The binder covers a patch of strands, loops and a nearby helix on dynactin subunit 5 from Hypocreomycetidae, a surface that mixes aromatic rings with charged and small polar side chains.

Target sequence: MPLRLGDHVFVGQGSVVQAATVGSHVYIGHGAVIGEFAIIKDYVRVLEGSVVPPNMVIPSFSIVGGQPARVIGEVPEGGHDAFELEALQDGAHVPSG

Starting binder, an 87-residue minibinder: SSSEELREEIREMKQDLREEIREAKEEGDKETLKILKKNLENFKKKVEQGPKYVFPFKIGDDEEIKEELLEAVDELLEMIDEVLAEL

The two are predicted to dock like this:
Amino acid sequence: MPLRLGDHVFVGQGSVVQAATVGSHVYIGHGAVIGEFAIIKDYVRVLEGSVVPPNMVIPSFSIVGGQPARVIGEVPEGGHDAFELEALQDGAHVPSG
Amino acid sequence: SSSEELREEIREMKQDLREEIREAKEEGDKETLKILKKNLENFKKKVEQGPKYVFPFKIGDDEEIKEELLEAVDELLEMIDEVLAEL
């Protein structure tokens, strides 16, 4: 099943990405599951452990989390996700694929 | 990153989101536009609060970059409002 990834995409360890497309500047946290045919736009943050349902369209600048994942708008304060955002600020990058 | 790199990132964001807005308009997808609008309003508030980093932009203490980013976001919000008014 073809998957298209944009630029500057980080996929955390243990994540399963079955999306149709993933845009640019996307950070997928550890242990996330991205369902089949999901469409992730640009500047999206998928929180650690999230399960994105099949066929979900996630608009740009969304922060999604949960099982099932929903657009929540803000990174939860003080969690693992806040720490990962700081690591990204320090120059962490996704290996090119 | 340098101020020039950040300005290029802002231009790229504007272009990408203008295309996303156009695609949603062509499909009549008000739901995507309303979510994107809320996302951009939230992003704007975070930038206004003055943190050195608002994903994915490393603004630091650069007031000119902060102003350019806010202007870009305002332009996108105006475009969304115009499209929503047409739908």

All structures and binding outcomes here are computed, not measured. Each design is compared with the baseline, the best design so far.

## Design 1

In the binder's first helix, D16 lies near the target's like-charged D42, while E20 touches target K41 and hydrogen-bonds to S60. What do D16N and E20R do together?

Result: Predicted affinity falls sharply, and no reliable pose emerges. Arginine may lose the S60 bonds and repel K41, though the pair cannot be separated.

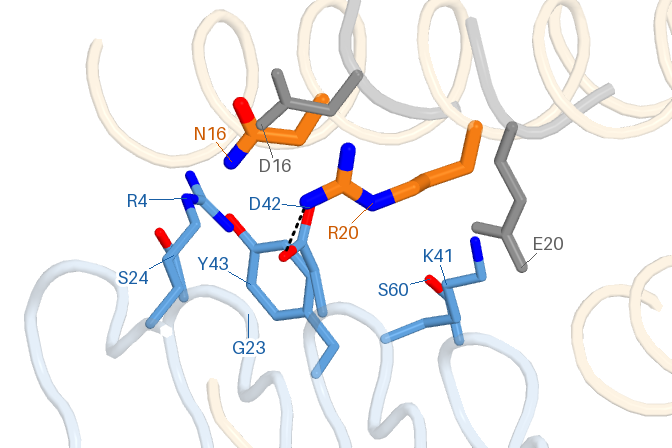
D16N and E20R near target K41, D42 and S60, with old side chains gray, new ones orange and target residues blue. Here and below, any dashes link polar atoms that lie close in one sampled model; the text goes by what most predictions agree on, which may be fewer bonds.

## Design 2

Y53, in the binder's loop, rests against target Q89. What follows from Y53G?

Result: Predicted binding is much weaker, with no dependable placement. Glycine removes the side chain and may leave the loop too flexible.

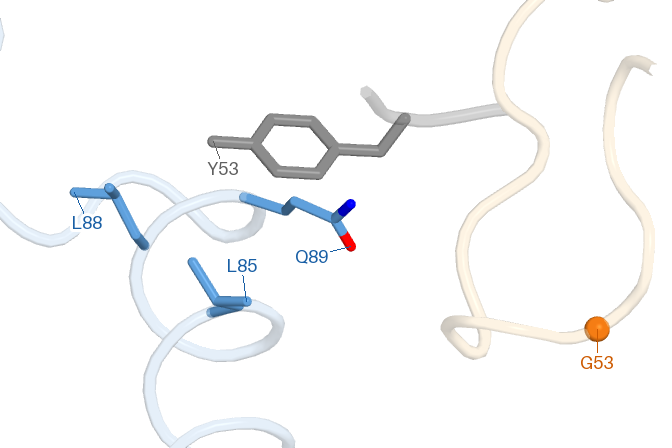
Y53G, overlaid on the earlier pose, near target L85, L88 and Q89.

## Design 3

Binder D16 faces the negative charge of target D42. How does D16Y fare?

Result: Predicted affinity rises, and this becomes the baseline. Tyrosine lies against D42, probably replacing repulsion with useful contact.

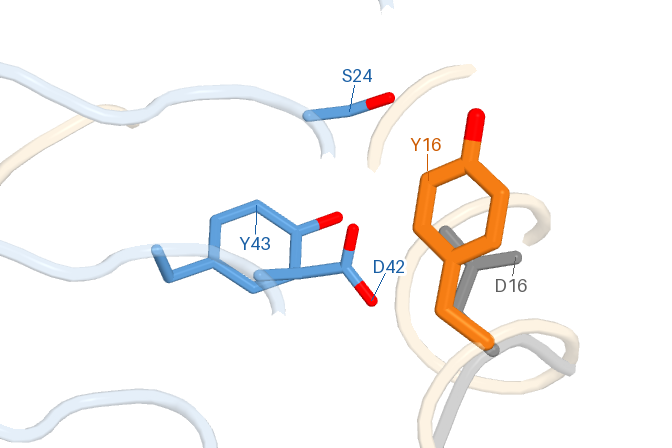
D16Y beside target S24, D42 and Y43.

## Design 4

Binder E20 bonds to target S60, and the loop's F55 now touches target Y43 and R45. What happens with E20R and F55Q?

Result: The predicted effect is strongly negative, leaving the pose uncertain. Losing the acid, the aromatic ring or both could be responsible.

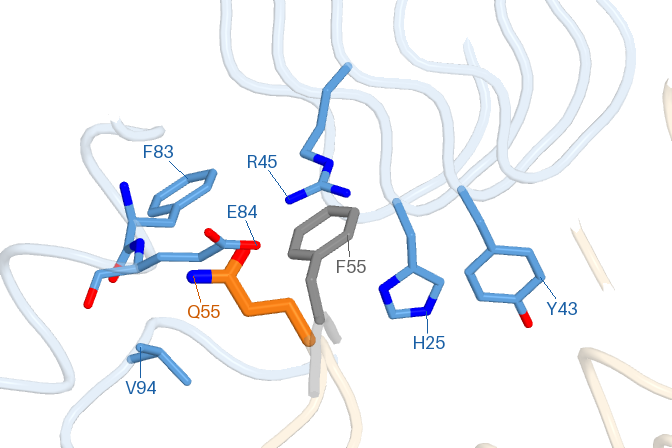
F55Q, overlaid on the earlier pose, near target H25, Y43 and R45.

## Design 5

In the baseline's loop, Y53 touches target A87, and F55 meets Y43 and R45. What comes of Y53N with F55W?

Result: Computed binding goes up, and both substitutions are carried forward. N53 only grazes target Q89, while W55 spans H25, Y43, R45, L85 and Q89. The larger ring plausibly fills this site better, although neither change is tested alone.

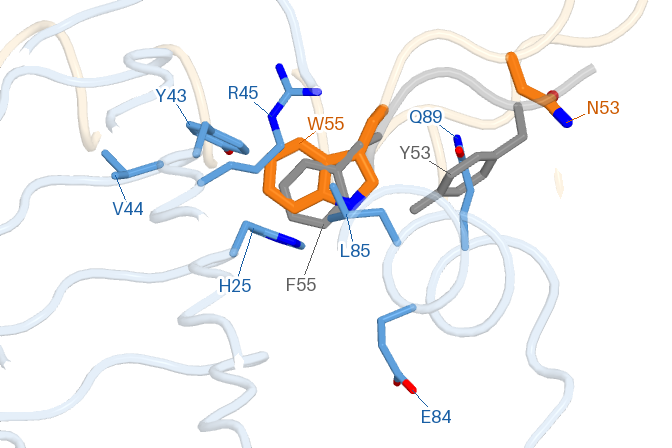
Y53N and F55W among target H25, Y43, R45, L85 and Q89.

## Design 6

I35, in the binder's second helix, sits against target P59, and N53 brushes Q89. How do I35F and N53S affect binding?

Result: Predicted affinity drops steeply. F35 still meets P59, but S53 has no lasting contact. Binder E12 and M13 gain hydrogen bonds, yet W55 trades target H25 and Q89 for V44, and L17 leaves target Y43, suggesting a shifted fit.

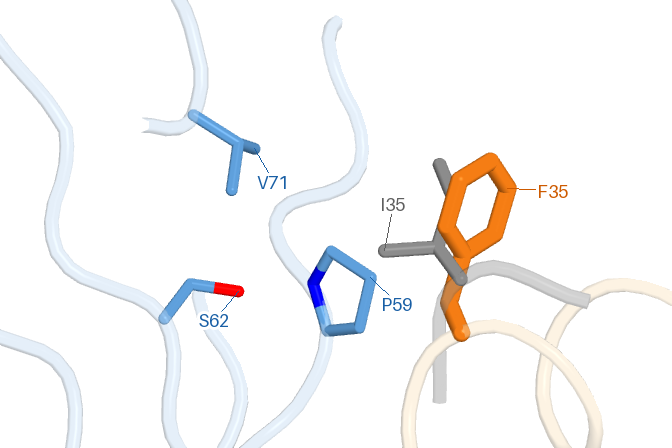
I35F near target P59, S62 and V71.

## Design 7

With binder I35 against target P59, what does I35F do alone?

Result: It is computed to be highly unfavorable. F35 finds no stable partner, and binder E20 loses its bond to the target's S60 backbone. L17 again leaves Y43, and W55 leaves H25. The ring may be too bulky here, displacing the binder.

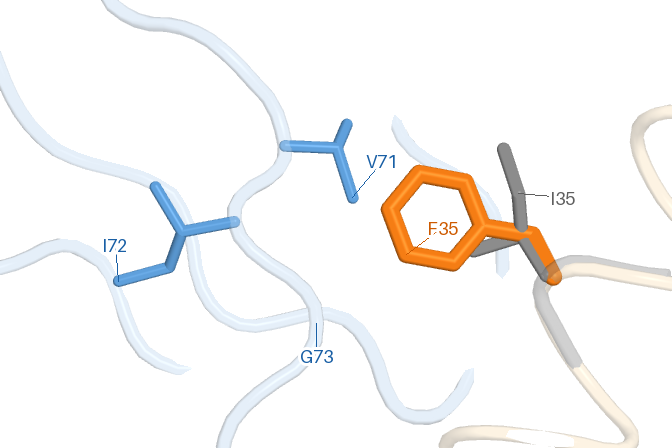
I35F near target V71, I72 and G73, with the old binder overlaid on the new pose.

## Design 8

Binder E20 bonds to target S60, while the loop's F57 touches target Y43 and bonds to Q89 through its backbone. What about E20W with F57H?

Result: Computed binding goes far down, without a trustworthy pose. Histidine could keep a backbone bond, whereas tryptophan cannot accept hydrogen bonds like glutamate, so position 20 is the likelier cause.

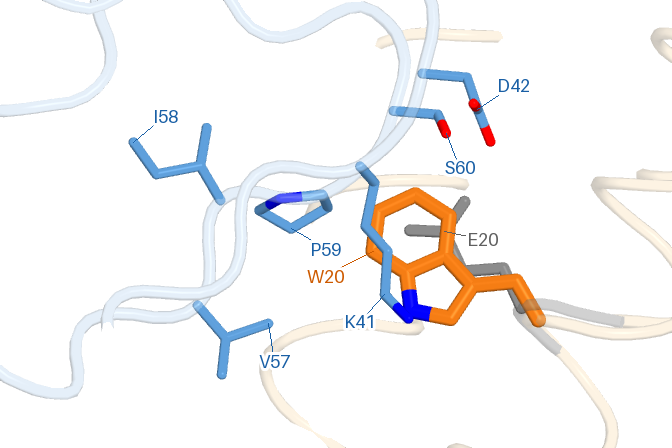
E20W, overlaid on the earlier pose, near target K41, D42 and S60.

## Design 9

N39, in the binder's second helix, touches target F61 and hydrogen-bonds to S62 and the S60 backbone. Loop residue V54 skims target Q89. Where do N39F and V54F lead?

Result: Predicted binding is far weaker, and the binder has no clear placement. Phenylalanine cannot make asparagine's side-chain bonds, a likely cost, though V54F may contribute.

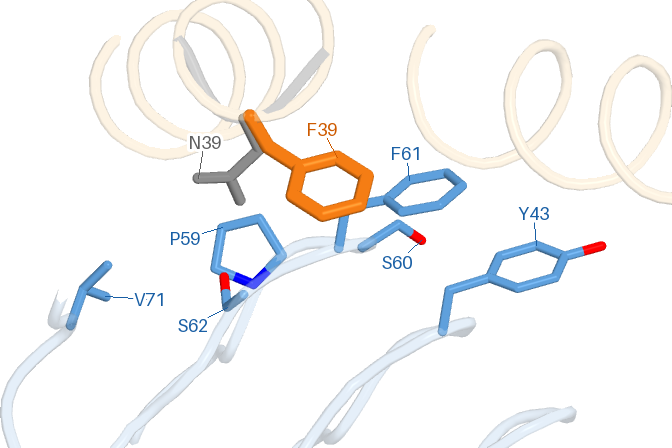
N39F, overlaid on the earlier pose, near target S60, F61 and S62.

## Design 10

Binder E20 contacts target K41 and S60, and I35 contacts P59. What is the effect of E20K and I35K?

Result: The predicted effect is severely negative, with no credible pose. One lysine would bring like charge toward K41 and the other a charge to a nonpolar contact; either might hurt.

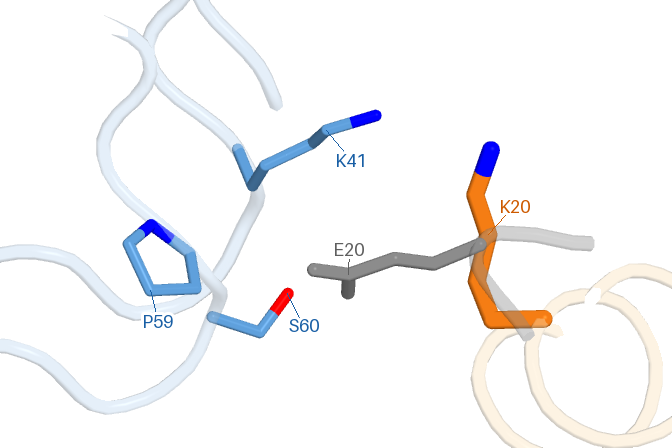
E20K near target K41, P59 and S60.

## Design 11

Along the binder's first helix, E20 bonds to target S60 and E23 forms a salt bridge with K41. How do E20Y and E23D fare?

Result: Predicted affinity falls a long way, and the pose is unresolved. Tyrosine may forfeit the S60 bonds, while the shorter aspartate may struggle to reach K41.

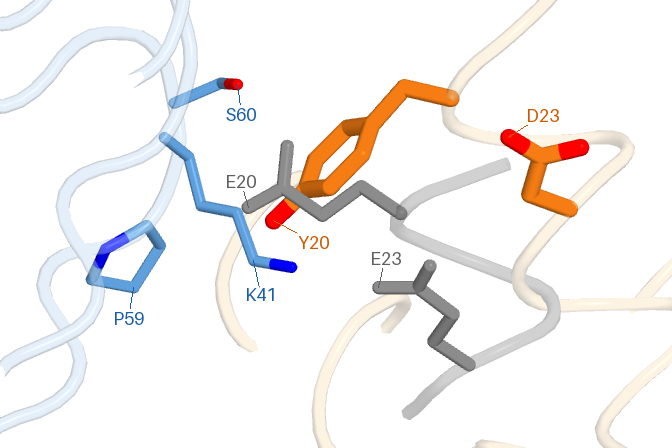
E20Y and E23D near target K41, P59 and S60.

## Design 12

Binder E23 pairs with target K41, and W55 spreads from H25 and Y43 to L85 and Q89. What follows from E23Y with W55V?

Result: The pair is computed to be very unfavorable and yields no settled pose. Tyrosine cannot form the salt bridge and valine offers much less surface, so both may matter.

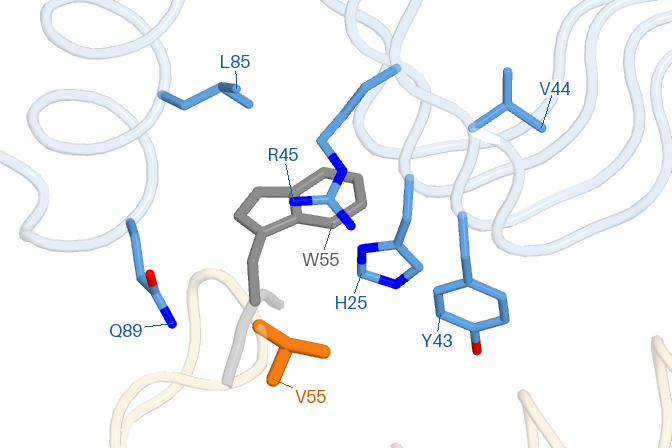
W55V, overlaid on the earlier pose, among target H25, Y43, R45, L85 and Q89.

## Design 13

E9, in the binder's first helix, makes only glancing contact with target Y43. What does E9F do?

Result: Computed binding goes down substantially. F9 does meet target H25, so the contacts leave this loss unexplained.

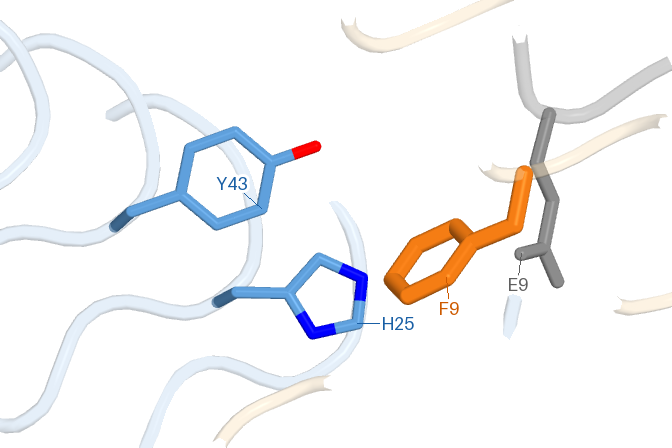
E9F beside target H25 and Y43.

## Design 14

In the binder's second helix, T32 touches target P59 and K46 forms a salt bridge with E74. What comes of T32F and K46Q?

Result: Predicted binding is stronger, and both substitutions join the baseline. F32 reaches target K41, V57 and P59, binder I35 regains contact with V71, and Q46 has no persistent partner. Added nonpolar contact may outweigh the lost salt bridge, though neither substitution is isolated.

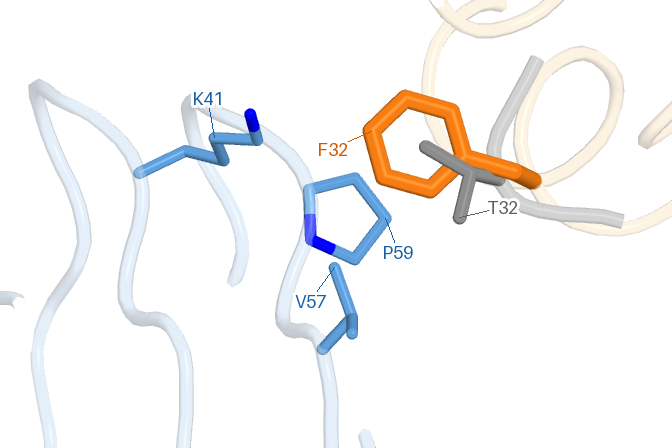
T32F against target K41, V57 and P59.

## Design 15

Binder E20 bonds to target S60, and the backbone of F57 bonds to Q89. What happens with E20I and F57Y?

Result: Predicted affinity falls heavily, and no convincing pose appears. Tyrosine is a modest change from phenylalanine, so isoleucine's inability to make the S60 bonds seems the more probable cause.

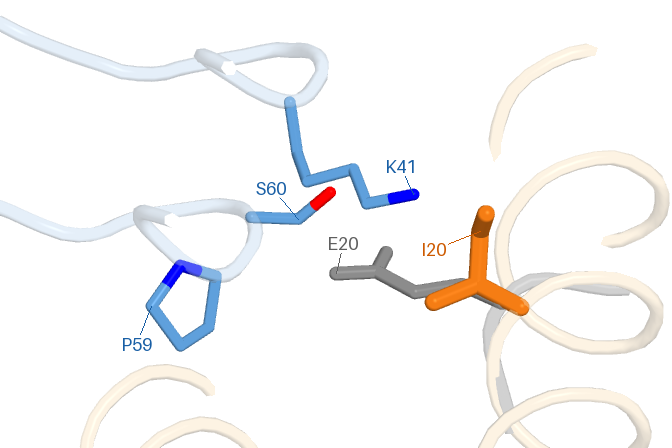
E20I, overlaid on the earlier pose, near target K41, P59 and S60.

## Design 16

Binder Y16 now touches target K41 and hydrogen-bonds to D42's side chain and backbone, while E20 bonds likewise to S60. How do Y16L and E20Y fare?

Result: The predicted effect is negative, so the baseline stands. L16 touches D42 without bonding, and Y20 meets K41 but bonds to D42 instead of S60. Binder E23 loses its salt bridge, and L17 and I35 lose contacts, which F57's new contact with target F61 apparently cannot offset.

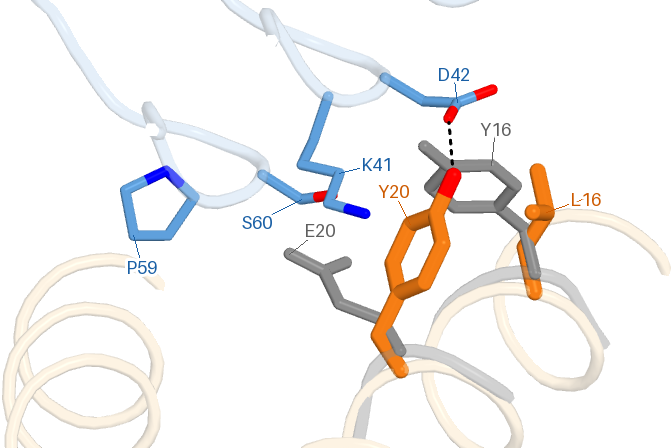
Y16L and E20Y near target K41, D42 and S60.

## What the target wants

Design 14 is the best overall. It carries D16Y, T32F, K46Q, Y53N and F55W, and its predicted binding is far stronger than the starting binder's, with a confidently modelled interface.

Final sequence: SSSEELREEIREMKQYLREEIREAKEEGDKEFLKILKKNLENFKKQVEQGPKNVWPFKIGDDEEIKEELLEAVDELLEMIDEVLAEL

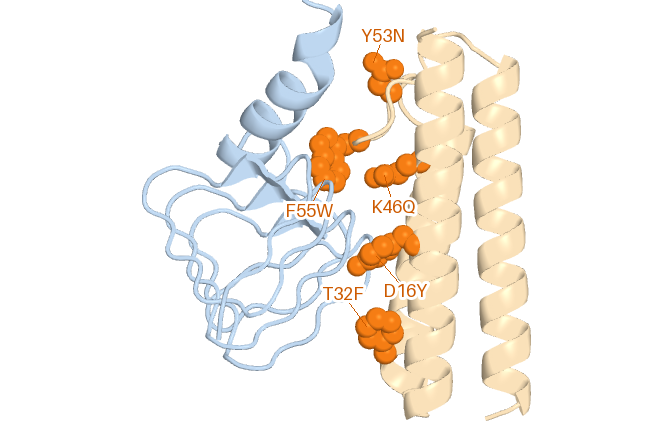
The final complex, with the target pale blue, the binder pale orange and side chains that differ from the start as orange spheres.

The predictions favor a nonpolar center held by specific polar bonds. Binder M13, L17, L40 and F43 gather around target F61, with M13 and L17 also covering Y43, although these positions are never varied. Binder E20 and N39 hydrogen-bond around target S60, and E23 pairs with K41. Every design that replaces one of these three has lower predicted affinity, always alongside another substitution.

Aromatic side chains appear to suit particular binder sites: tyrosine at 16 against target D42, phenylalanine at 32 over V57 and P59, and tryptophan at 55 between Y43 and the helix bearing L85 and Q89. Only the tyrosine's benefit is shown alone.

The predictions argue against phenylalanine at binder positions 9 and 35, where glutamate and isoleucine do better, and against glycine at 53. They also suggest avoiding an acid at 16, a positive or bulky hydrophobic residue at 20, and a smaller, nonaromatic side chain at 55.